The target is the head-to-tail stopper, possibly a single domain of it.

Target sequence: MERIDEDTVTFVKIGKGGRSDRGIPQAVEESSEDVEWCSFQPLGVHYHVTDVSLPDATDRCLAPPVPAAIECKAGDKLTFHGVSHLVLGVRDHWDKGKLQHLTVITKRWEQ

Starting antibody Fv, numbered sequentially along each chain: VH: DVQLQESGPSLVKPSQTLSLTCSVTGDSISRKYWSWIRKFPGNRLEYMGFVSYQGPTSYNPSLKSRISITRDTSKNQYYLDLNSVTTEDTATYYCANVSPRYWGQGTLVTVSA VL: DIVLTQSPATLSVTPGNSVSLSCRASQSVSKQLHWYQQKSHESPRLLIKYASELMSGIPSRFSGSGSGTDFTLSINSVETEDFGMYFCQQAGGLPFTFGGGTKLEIK

All structures and binding outcomes here are computed predictions, and none has been measured.

## Candidate 1: light S52→T

Light S52→T, in CDR-L2, leaves the prediction about level with the starting design. Neither serine nor threonine holds a steady contact with the target, so the added methyl group probably has nothing to act on. The mutation is not kept.

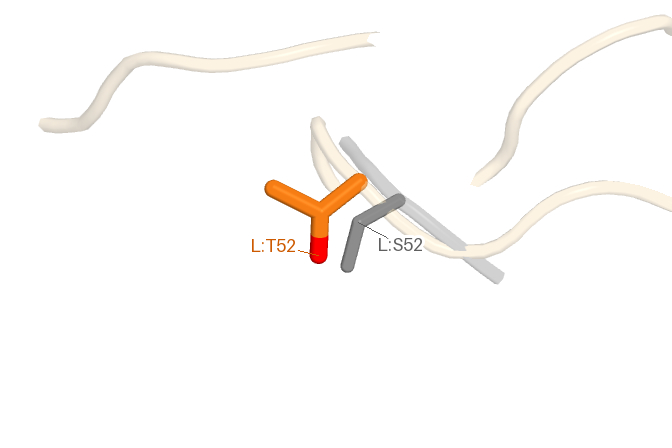
Light S52→T has no target residue close enough to draw; close-ups show the old side chain in gray, the new one in orange and target residues in blue. Throughout, dashed lines are the polar contacts of just the one model drawn; a bond that most other predictions lack is treated as absent in the text.

## Candidate 2: light S30→H

With light S30→H in CDR-L1, the candidate comes out behind in the prediction and is dropped. The serine hydrogen-bonds to E36 on a target strand, and the bulkier histidine may be unable to reproduce that geometry. The variant has no reliable pose to confirm this.

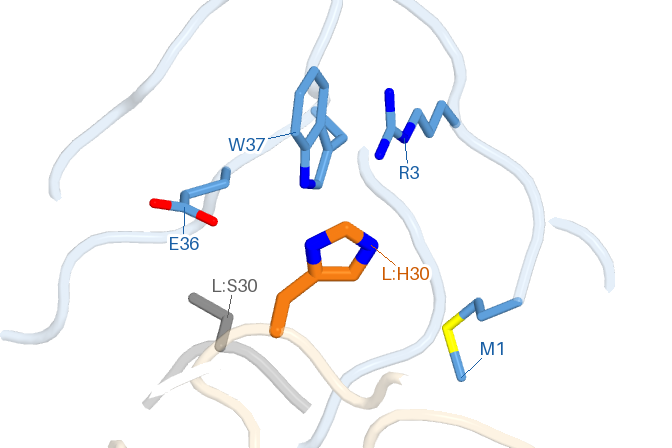
Light S30→H with target M1, R3, E36 and W37.

## Candidate 3: heavy N97→W / light Q32→L

Heavy N97→W / light Q32→L falls behind the starting design, and both mutations are discarded. Heavy N97, in CDR-H3, hydrogen-bonds to target E71, while light Q32, in CDR-L1, hydrogen-bonds to target E33 and rests against V66. Placing hydrophobic side chains beside these carboxylates could be costly. However, the predicted pose is uncertain, and the effects of the mutations cannot be separated.

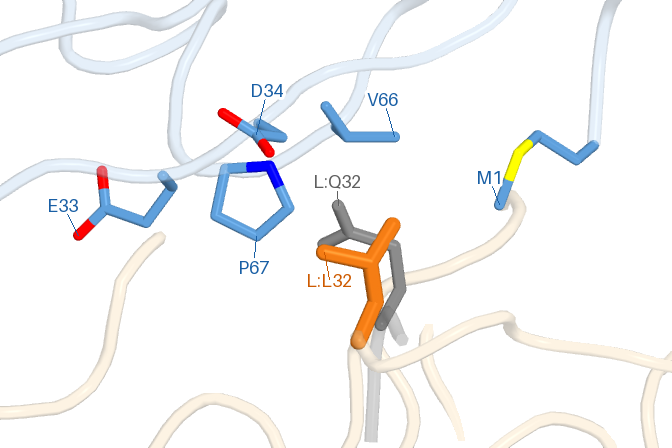
Light Q32→L with target M1, E33, D34, V66 and P67.

## Candidate 4: light S28→N

Light S28→N makes no clear difference to the prediction. Serine and asparagine at this CDR-L1 position both merely graze target M1, which suggests that it lies at the rim of the interface. The serine stays.

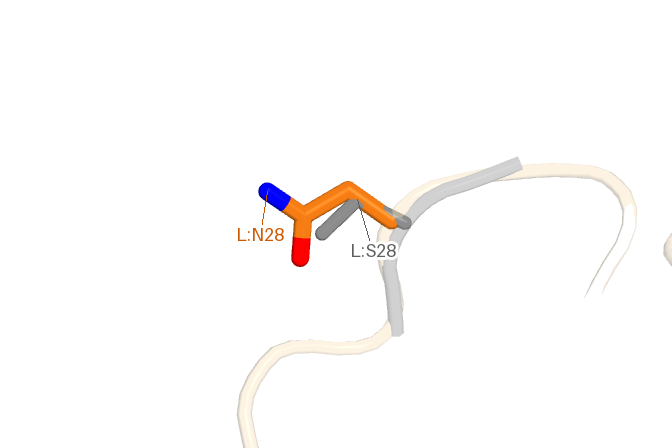
Light S28→N, with no target residue near enough to be shown.

## Candidate 5: light E53→Y

The prediction puts light E53→Y, in CDR-L2, behind the starting design. The glutamate only brushes target S31 and S32, and the tyrosine variant cannot be placed with confidence. These contacts do not explain the setback. The starting design remains the best so far.

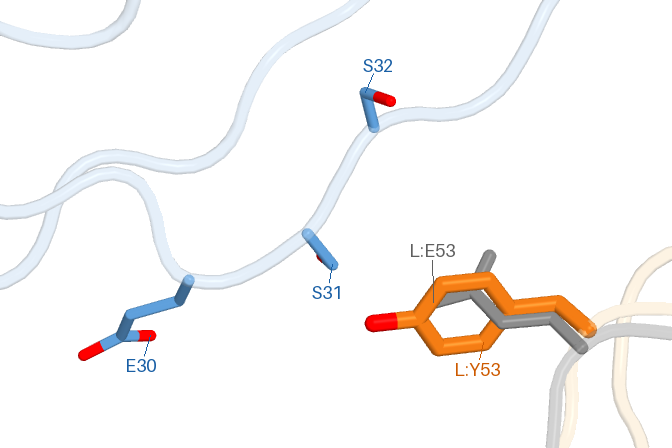
Light E53→Y with target E30, S31 and S32.

## Candidate 6: heavy P56→Q

Heavy P56→Q, in CDR-H2, comes out ahead in the prediction and becomes the best design so far. Like the proline, the glutamine lies against target W94. Heavy Y33 and F50 now also pack against that tryptophan, while heavy S52 and Q54 lose their hydrogen bonds to target D92. A flexible residue of moderate size may let the loop settle more closely around W94.

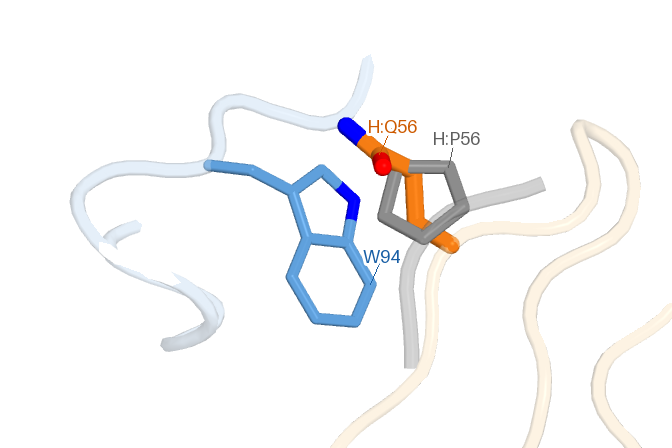
Heavy P56→Q with target W94.

## Candidate 7: heavy Q56→W

Heavy Q56→W lands far behind the best design so far. The glutamine packs against target W94, whereas the tryptophan variant yields no dependable pose. Since both proline and glutamine fit here, the large, rigid indole may simply need more room than the site offers. Glutamine is retained.

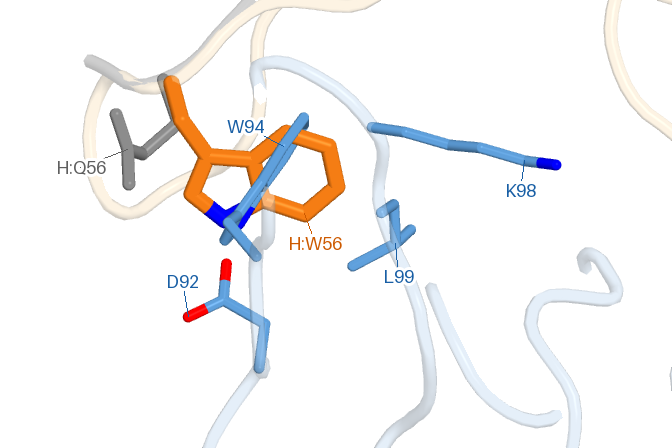
Heavy Q56→W, laid onto the earlier design's pose, with target D92, W94, K98 and L99.

## Candidate 8: heavy Q54→R

For heavy Q54→R, in CDR-H2, the prediction is essentially unchanged. The glutamine now makes only marginal contact with target D92. Arginine forms a salt bridge with that aspartate but also brings its positive charge close to target R91. Attraction and repulsion plausibly cancel, and the mutation is not adopted.

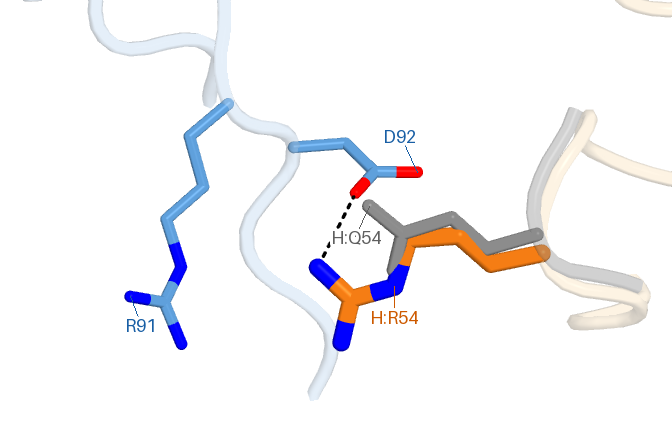
Heavy Q54→R with target R91 and D92.

## Candidate 9: heavy T57→A / light Y50→M

Heavy T57→A / light Y50→M moves ahead in the prediction, and both mutations are carried forward. In CDR-H2, alanine skims target W94 and G97 just as threonine does. In CDR-L2, the tyrosine packs against target E33 and D34 and hydrogen-bonds to the D34 backbone, while methionine keeps only the E33 packing. Heavy Y33 and F50 also lose their packing against W94. The contacts do not account for the gain, and neither mutation can be credited alone.

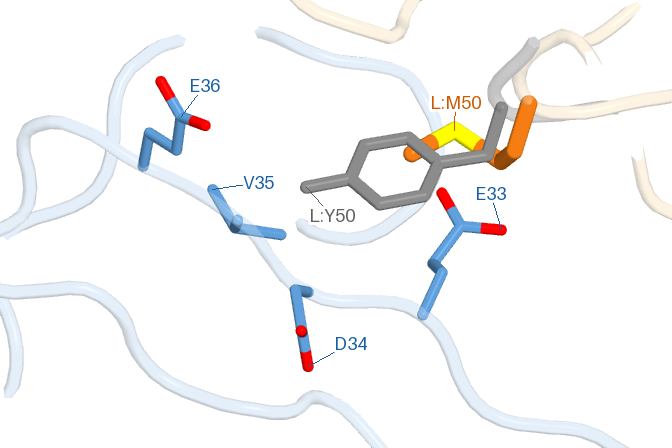
Light Y50→M with target E33, D34, V35 and E36.

## Candidate 10: heavy Y33→L / light F96→I

Heavy Y33→L / light F96→I comes out far behind and is dropped. The CDR-H1 tyrosine packs against target I70 and D92 and hydrogen-bonds to D92. Leucine touches I70 and E71 but no longer reaches D92. In CDR-L3, isoleucine retains little of the phenylalanine's contact with target P67.

Nearby contacts shift as well. Heavy Y53 moves from the backbone of target V90 to E71, heavy F50 meets I70 as heavy V98 leaves it, and light K49 loses its salt bridge with target E33. Removing both aromatic rings probably leaves the center of the interface underfilled, though the share of each is unknown.

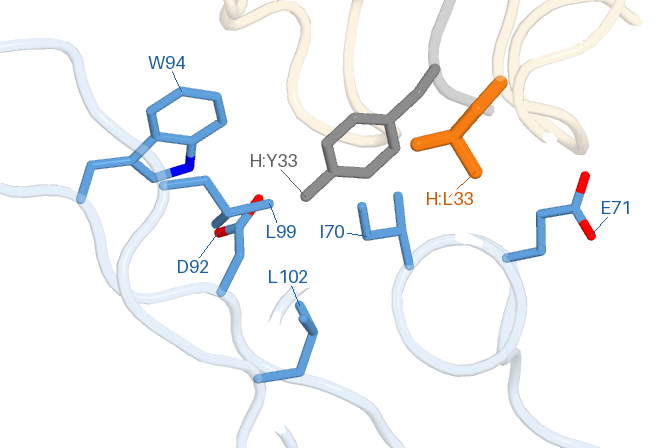
Heavy Y33→L with target I70, E71, D92, W94, L99 and L102.

## Candidate 11: heavy S58→D

With heavy S58→D in CDR-H2, the candidate comes out ahead and is the new best design so far. Serine touches only target W94. Aspartate keeps that contact, packs against K98 and hydrogen-bonds to the backbone of L99. The likely benefit is a longer polar side chain that can reach this part of the target strand.

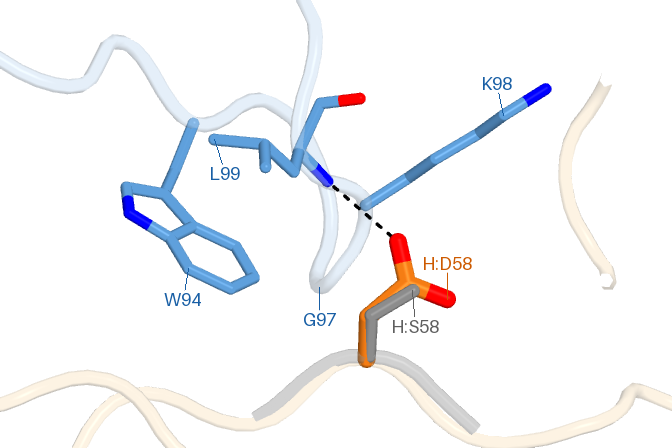
Heavy S58→D with target W94, G97, K98 and L99.

## Candidate 12: heavy Y33→W

Heavy Y33→W finishes about even with the best design so far. Tryptophan preserves the packing against target I70 and D92 and extends it to W94, L99 and L102, but gives up the hydrogen bond to D92. The broader hydrophobic contact seems to offset the lost polar one. Tyrosine stays.

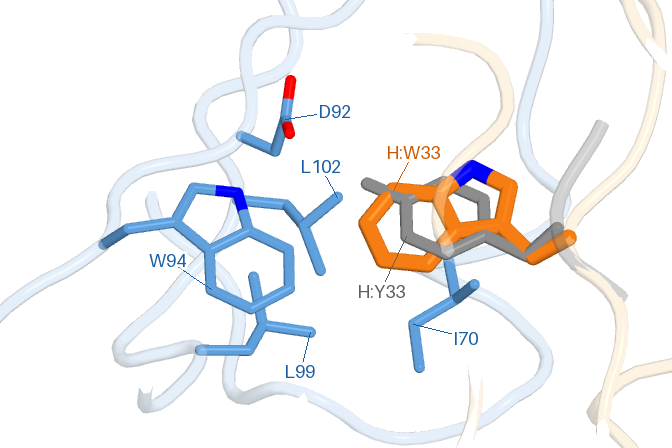
Heavy Y33→W with target I70, D92, W94, L99 and L102.

## Candidate 13: light Q27→N

Light Q27→N, in CDR-L1, has no appreciable effect on the prediction. Neither amide has a persistent target contact in these models, so shortening the side chain probably matters little. The mutation is left out.

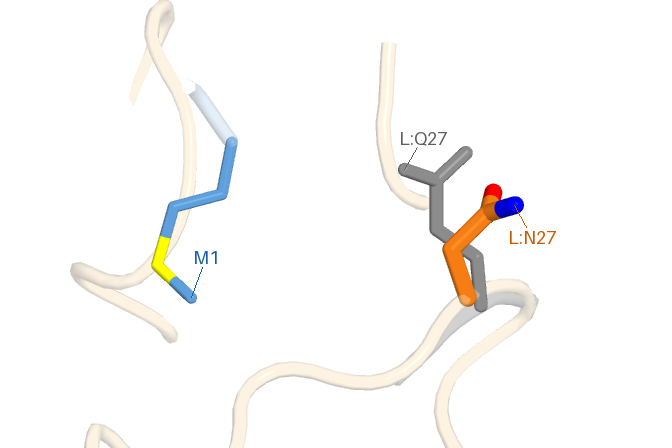
Light Q27→N with target M1.

## Candidate 14: heavy D58→Q

The prediction for heavy D58→Q roughly matches that of the best design so far. Glutamine repeats the aspartate's packing against target W94 and K98 and its hydrogen bond to the L99 backbone. Heavy Y33 gains contact with W94 and L99, and heavy F50 with W94, to no net benefit. Reach and hydrogen bonding thus appear to matter more at position 58 than negative charge. Aspartate is retained.

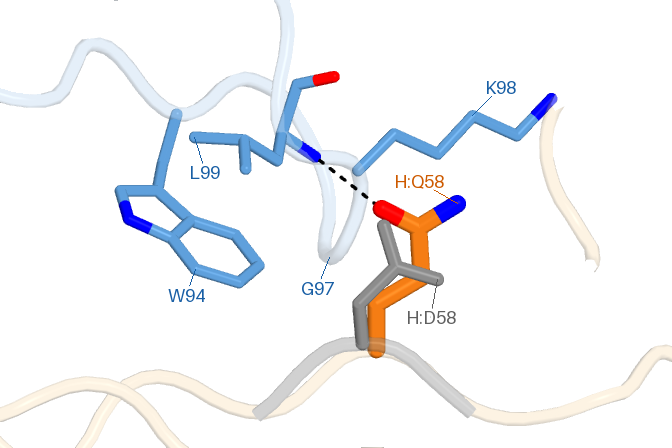
Heavy D58→Q with target W94, G97, K98 and L99.

## Candidate 15: heavy F50→L

Heavy F50→L, in CDR-H2, comes out neither ahead nor behind and is not kept. Phenylalanine packs against target L99, whereas leucine makes only glancing contact with I70 and W94. Light L94 takes up contact with L99, which may compensate for the missing ring.

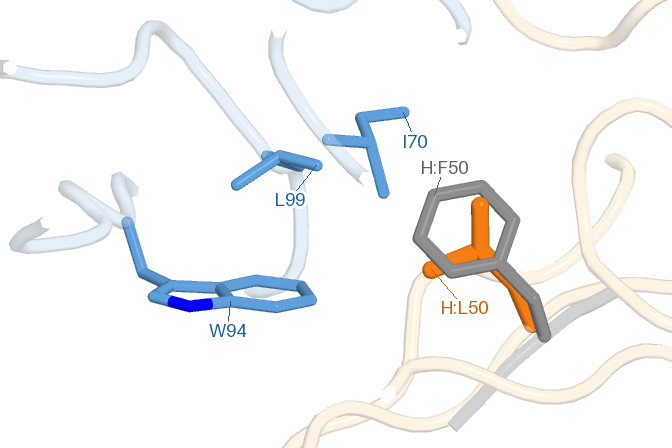
Heavy F50→L with target I70, W94 and L99.

## Candidate 16: heavy F50→I / light A91→L

Heavy F50→I / light A91→L comes out ahead in the prediction, and both mutations are kept. Heavy position 50 switches its packing from target L99 to I70. In CDR-L3, leucine sits against target P67 as alanine does, but offers more hydrophobic surface. Light L94 moves from target P65 to L99, light F96 gains contact with I70, and heavy N97 loses its hydrogen bond to target E71. A closer nonpolar fit around P67 and I70 may explain the gain, although neither mutation is tested alone.

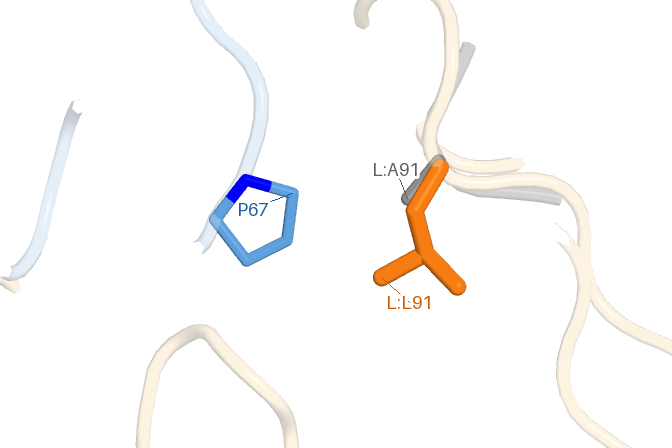
Light A91→L with target P67.

## The resulting design

Candidate 16 is the best overall, far ahead of the starting design in the prediction and with a confidently modelled interface. It carries heavy F50→I / P56→Q / T57→A / S58→D and light Y50→M / A91→L.

Final sequence: VH: DVQLQESGPSLVKPSQTLSLTCSVTGDSISRKYWSWIRKFPGNRLEYMGIVSYQGQADYNPSLKSRISITRDTSKNQYYLDLNSVTTEDTATYYCANVSPRYWGQGTLVTVSA VL: DIVLTQSPATLSVTPGNSVSLSCRASQSVSKQLHWYQQKSHESPRLLIKMASELMSGIPSRFSGSGSGTDFTLSINSVETEDFGMYFCQQLGGLPFTFGGGTKLEIK

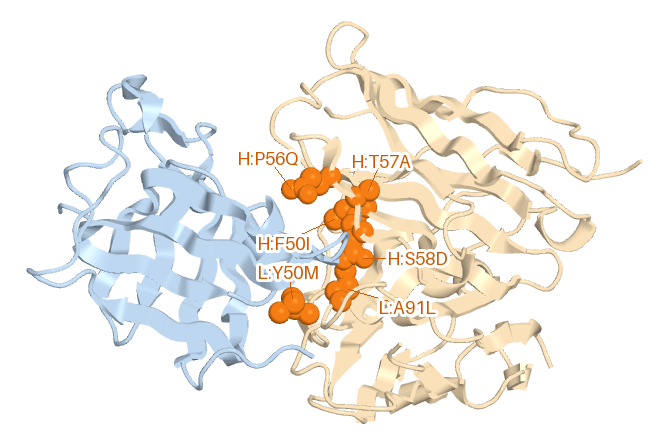
The final complex, with the target in pale blue, the binder in pale orange and side chains that differ from the start as orange spheres.

## What the predictions favor

The predictions favor hydrophobic coverage of target P67, I70 and L99, supplied by heavy Y33, I50 and V98 and light L91, L94 and F96. Heavy position 33 suits a large aromatic, either tyrosine bonded to target D92 or tryptophan with wider packing. Heavy position 50 does not need a ring.

Target W94 is covered by heavy S52, Q56 and D58. Glutamine is preferred at position 56, and position 58 suits a polar side chain long enough to reach the target L99 backbone, charged or neutral. Along the target's acidic strand, the best design pairs light K49 with E33 in a salt bridge, packs light M50 against the same residue, and uses the small light S30 to hydrogen-bond to E36.

The predictions disfavor tryptophan at heavy 56, histidine at light 30 and tyrosine at light 53. They also disfavor replacing heavy Y33 and light F96 together with smaller aliphatic residues, or heavy N97 and light Q32 together with hydrophobic ones. Conservative changes at light 27, 28 and 52 offer no predicted gain, and neither does a salt bridge to target D92 that brings positive charge close to R91.